# Designing a minibinder against a bacterial YqeY-like protein

The binder covers a mostly helical surface of a bacterial YqeY-like protein, where hydrophobic patches lie among charged side chains and adjoining loops. The binder has 63 residues and meets this surface with two helices.

Target sequence: MQEKIKAELKQAMMNKDMERLGVLRMLSAAFTNELVYLQKLPTDALEDAEVLKVLKRELKKRKDAIEQFTNAGRPELAEGEMAEAKIIEEFLPAQMSREEILAKVSEKLAAEAIDPSKKGQFVGTMLKELGDSADGALVKEVIDELVK

Starting binder: SEFEIFGRMFRRDVSPFLRNLARLIREGTERAARMIPRDLEALGDQLEYLAPRLERVIEAARQ

All structures and outcomes here are computed, so statements about binding describe the quality of a predicted interface and rest on no experiment. Replacements are always in the binder, and each design is made from and compared with the running best, initially the starting binder.

## 1. R12L/A60V

R12L/A60V gives a large predicted loss. Originally, binder R12 on helix 1 rests against target K61 and forms a salt bridge with target D64, while binder A60 on helix 2 meets target R74 and L77. The variant cannot be placed reliably, so the lost charge and the added bulk both remain possible causes.

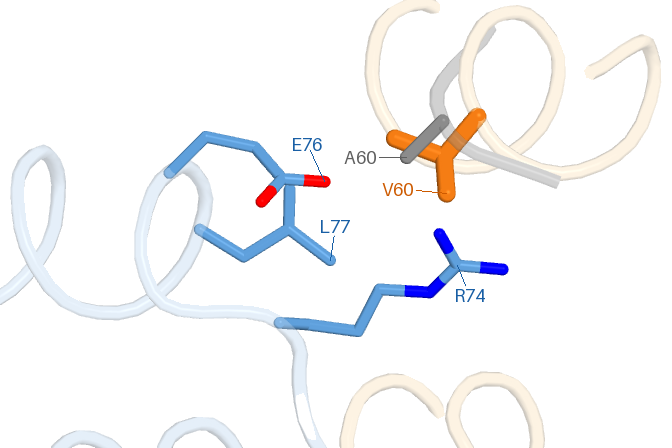
A60V, laid onto the earlier design's pose, with the old side chain gray, the new one orange and target R74, E76 and L77 blue. Only one of the repeated predictions is pictured each time, with dashes for its possible hydrogen bonds; some don't hold up in repeat predictions, and the text doesn't count them.

## 2. R53E

R53E makes binding far less likely, by the model. Binder R53 pairs with target E81, despite lying near the positive target R62. No dependable pose emerges for the variant, but glutamate would forfeit that salt bridge and may be repelled by target E81 and E84.

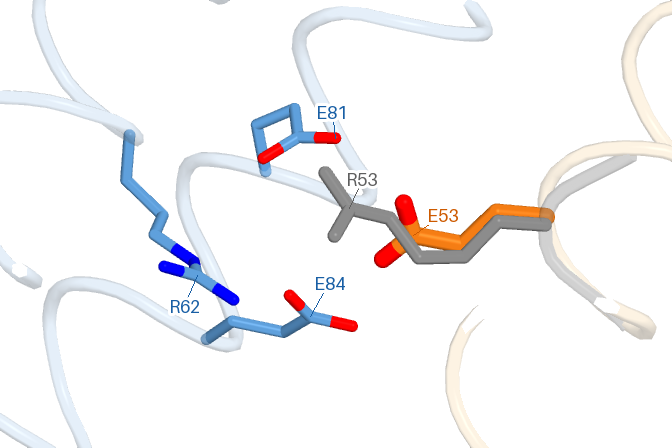
R53E beside target R62, E81 and E84.

## 3. Y49I

With Y49I, predicted binding is much weaker. The tyrosine on helix 2 lies against target G22, M26, R62 and E84, hydrogen bonding to the last two. Isoleucine keeps only target M26, and some helix 1 contacts also disappear. This site probably needs both the ring's reach and its hydroxyl.

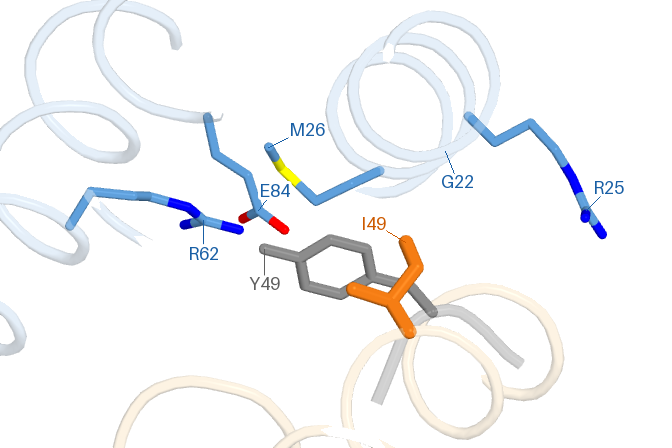
Y49I among target G22, M26, R62 and E84.

## 4. A42Y

A42Y scores far below the running best. Binder A42 fits against target A29 and T32, where the helices approach closely. The model finds no convincing placement for the variant, plausibly because a tyrosine ring has no room there.

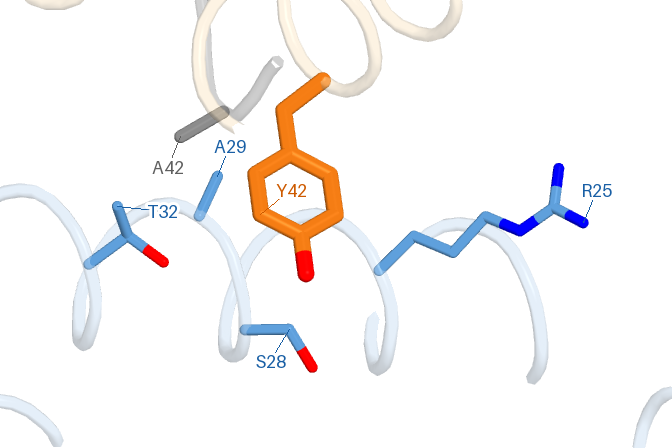
A42Y facing target R25, S28, A29 and T32.

## 5. D39L

D39L brings a predicted gain and becomes the running best. The aspartate on helix 2 touches target V36, and leucine keeps that contact while also reaching target N33. A nonpolar side chain likely suits the valine better than a carboxylate, which is costly to shield from water.

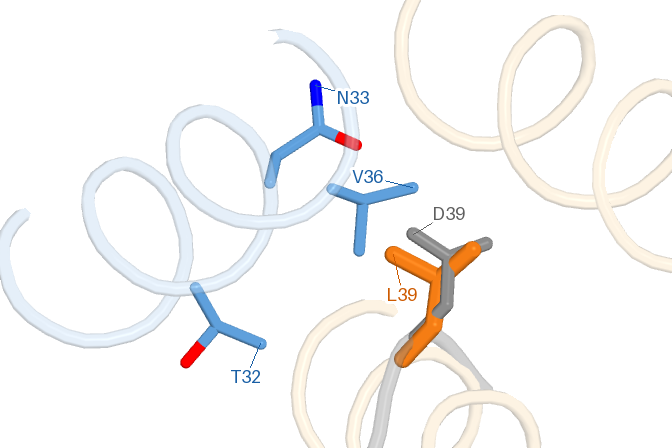
D39L beside target T32, N33 and V36.

## 6. F17T/R23L

F17T/R23L is predicted to weaken binding. Binder F17 covers target A29 and N33, whereas threonine offers just a hydrogen bond to that asparagine. Binder R23 hydrogen bonds to the backbone of target Y37, while leucine makes no lasting contact. Either replacement could be responsible.

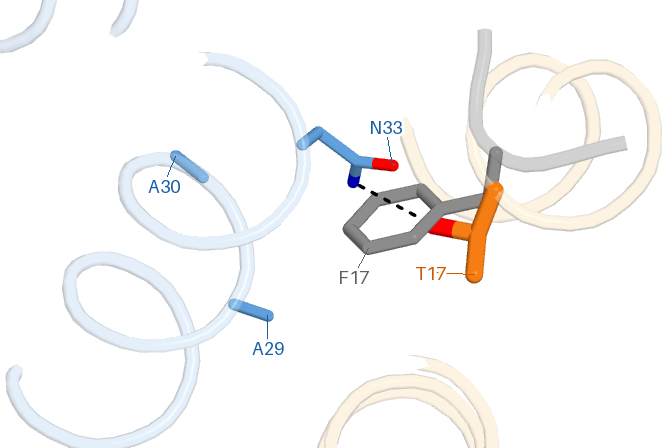
F17T with target A29, A30 and N33.

## 7. Q46R

Q46R is less likely to bind, by the model. The glutamine only grazes target M26 and A29. Arginine adds packing and a backbone hydrogen bond at target M26 and a salt bridge with target E58, but sits close to target K61 and R62. Repulsion from these positive neighbours may outweigh the new contacts.

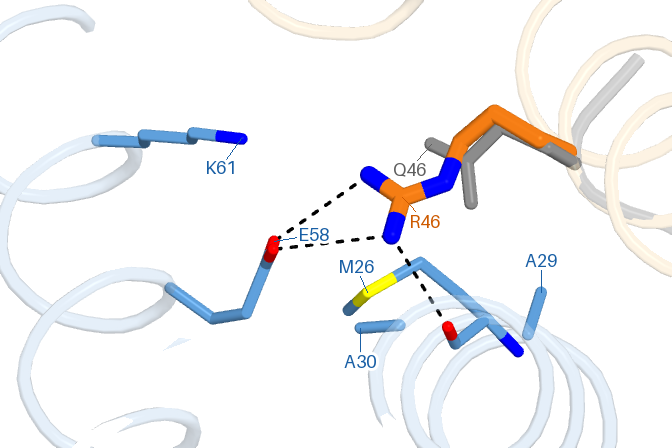
Q46R near target M26, A29, E58 and K61.

## 8. R12H/F17T/Y49K/V57W

R12H/F17T/Y49K/V57W produces a large predicted loss. Binder K49 pairs with target E84, but puts a positive charge beside target R62, where tyrosine has a hydrogen bond. Binder T17 again gives up the ring's packing, binder W57 loses the valine's contact with target L77, and binder H12 stays against target K61. The loss cannot be assigned to one replacement.

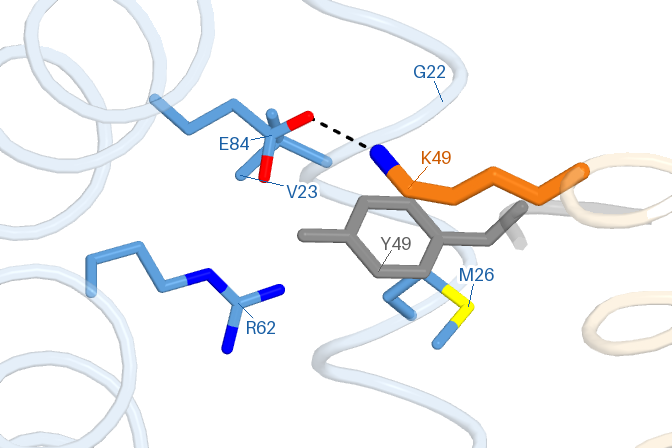
Y49K with target M26, R62 and E84.

## 9. N20F/L24V/L39F/Y49V

Predicted binding is far weaker for N20F/L24V/L39F/Y49V. In the running best, binder N20, L24 and L39 surround target V36, and the asparagine hydrogen bonds to target N33. The variant has no trustworthy pose. Two new rings might crowd this cluster, and the hydrogen-bonding side chains of binder N20 and Y49 are gone.

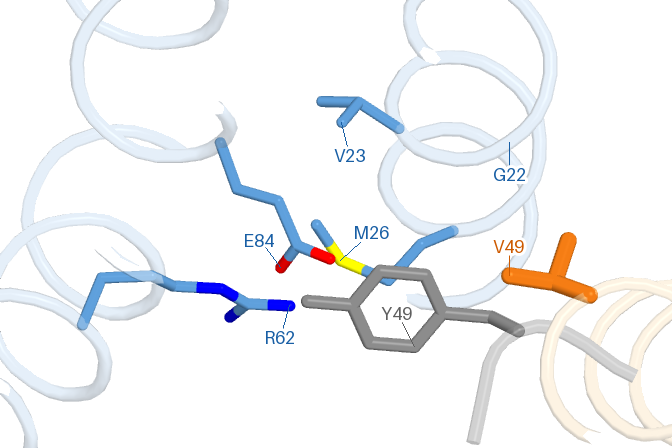
Y49V near target G22, V23, M26, R62 and E84.

## 10. M9Q/R31Q

M9Q/R31Q is predicted to strengthen binding, and both replacements join D39L in the running best. Binder M9 rests on target A65 and F69, which glutamine merely brushes. Binder Q31 keeps target L41 but drops the arginine's contacts with target Q39 and K40. Although binder E2 gains packing against target F69, the contacts do not readily explain the improvement.

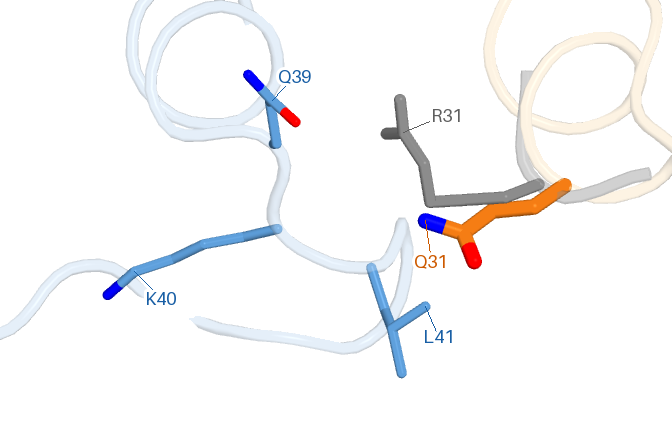
R31Q alongside target Q39, K40 and L41.

## 11. R11E/R38I

R11E/R38I scores about level with the running best and is not kept. Binder position 11 has no stable target contact with either side chain. Binder R38 touches target T32 and hydrogen bonds to the backbone of target P42, while isoleucine simply leans on that proline. The hydrogen bond therefore appears dispensable.

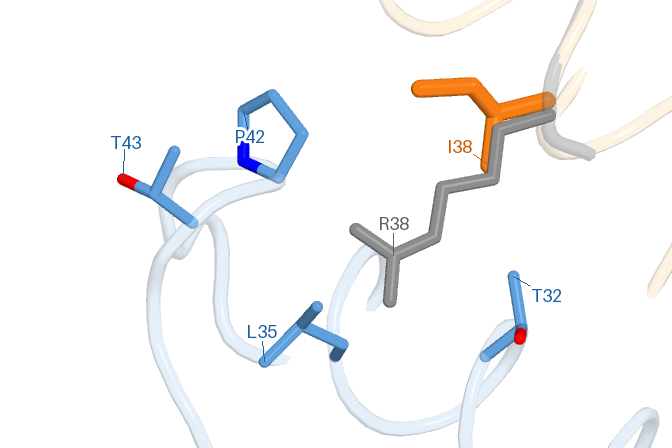
R38I with target T32, L35, P42 and T43.

## 12. R12K/L24I

R12K/L24I gives a predicted loss. At binder position 12, packing against target K61 gives way to a backbone hydrogen bond. At position 24, both leucine and isoleucine touch target V36. Side-chain shape may matter even when charge and polarity are conserved, but neither replacement is tested alone.

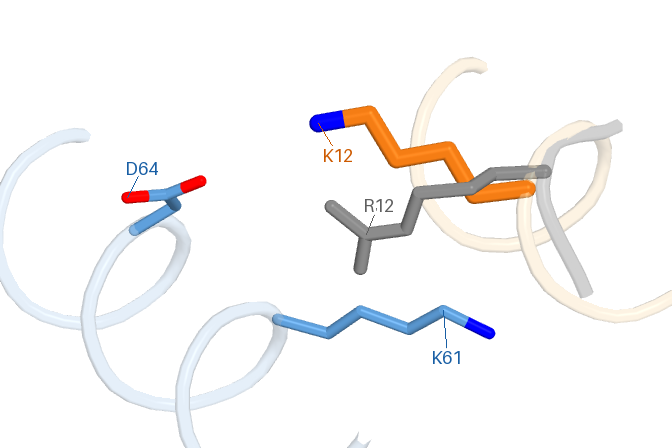
R12K beside target K61 and D64.

## 13. L39R/Y49V

L39R/Y49V is much less likely to bind, by the model. With no reliable placement, its contacts are unknown. Arginine would bring charge back to where binder L39 covers target N33 and V36, and valine cannot supply the hydrogen bonds from binder Y49 to target R62 and E84.

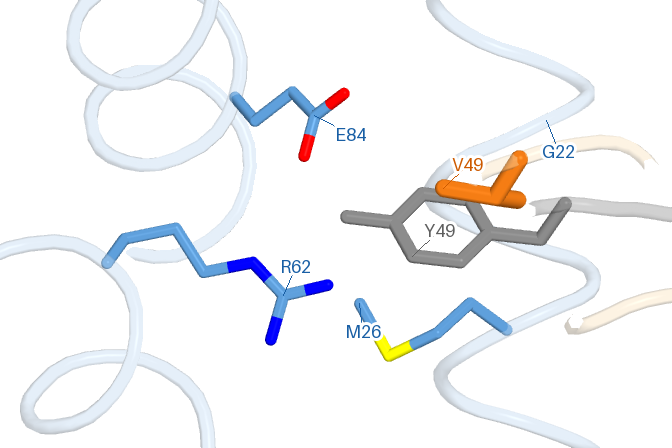
Y49V facing target G22, M26, R62 and E84.

## 14. E4D/R19E/L50E/P52A

E4D/R19E/L50E/P52A scores above the running best and takes its place. None of these positions holds a steady target contact before or after. Elsewhere, binder E2 and V57 gain packing against target L77, and binder A60 against target E76. The effect is probably indirect: removing a proline could regularize helix 2, though no design isolates that replacement.

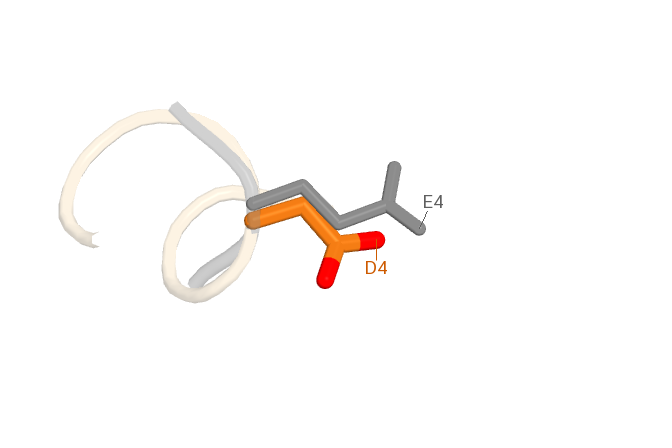
E4D, with no target residue close enough to be drawn.

## 15. E2Q/I5L

E2Q/I5L leaves predicted binding essentially unchanged and is not carried forward. Binder Q2 keeps target L77 but loses the glutamate's contacts with target F69 and R74, including the salt bridge. Binder L5 covers target Q68 and F69 as isoleucine does. New contacts from binder Q9 to those same two residues may compensate.

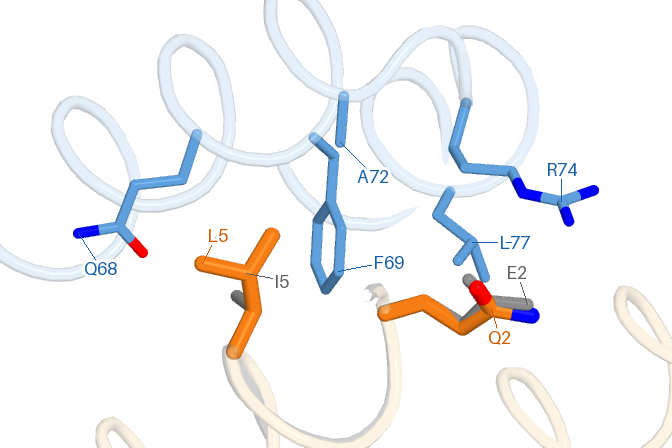
E2Q/I5L near target Q68, F69, R74 and L77.

## 16. E2F/R23D/M35A/E48Q

E2F/R23D/M35A/E48Q is predicted to weaken binding greatly. Binder positions 2 and 48 lose their salt bridges with target R74 and R25, respectively. Binder D23 lacks the arginine's contacts with target V36 and Q39, and binder A35 keeps target P42 but no longer reaches target V36. These scattered losses may add up.

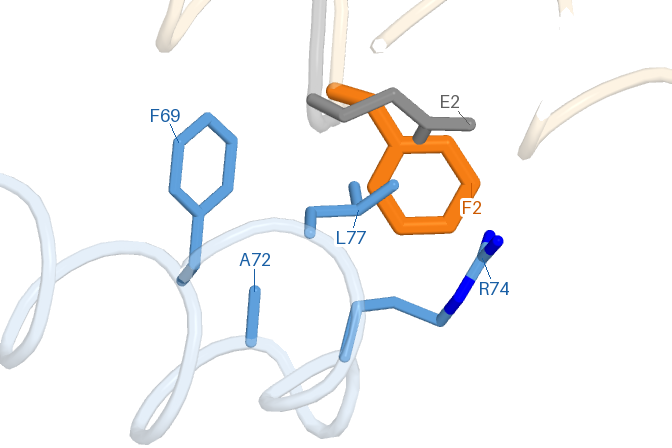
E2F with target F69, A72, R74 and L77.

## The overall best

Design 14 is the overall best, carrying E4D/M9Q/R19E/R31Q/D39L/L50E/P52A. Its predicted binding is much stronger than the starting binder's, and its interface is modelled with confidence.

Final binder: SEFDIFGRQFRRDVSPFLENLARLIREGTEQAARMIPRLLEALGDQLEYEAARLERVIEAARQ

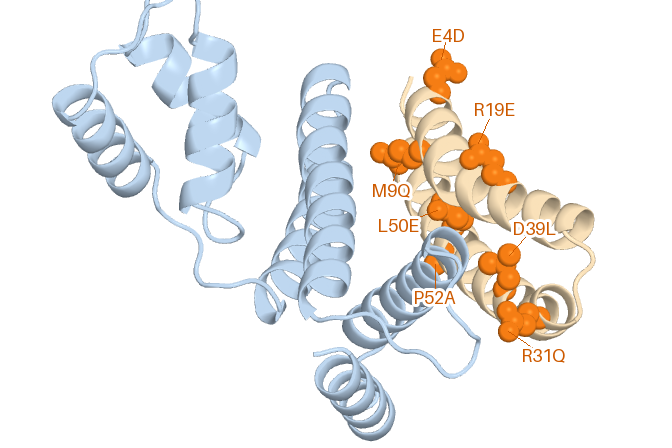
The whole final complex, with the target pale blue, the binder pale orange and side chains that differ from the start as orange spheres.

## What this target wants from a binder

The predictions favor nonpolar cover around target V36 from binder L24, M35 and L39, with the clearest evidence for leucine over aspartate at 39. On helix 2, they also favor a small residue at 42 against target A29 and T32, tyrosine at 49 to reach target M26, R62 and E84, and arginine at 53 opposite target E81.

Other preferences are less certain because they come from combined replacements. The best design keeps binder R12 by target K61 and D64, a ring at 17 and an amide at 20 by target N33, arginine at 23 by target Q39, and an acid at 48 facing target R25. Binder positions 2, 5, 9, 11, 31 and 38 tolerate some change, and positions outside the interface can improve the prediction.

The predictions argue against bulk at binder position 42, arginine at 46 near target K61 and R62, an acid at 53, and giving up the tyrosine at 49.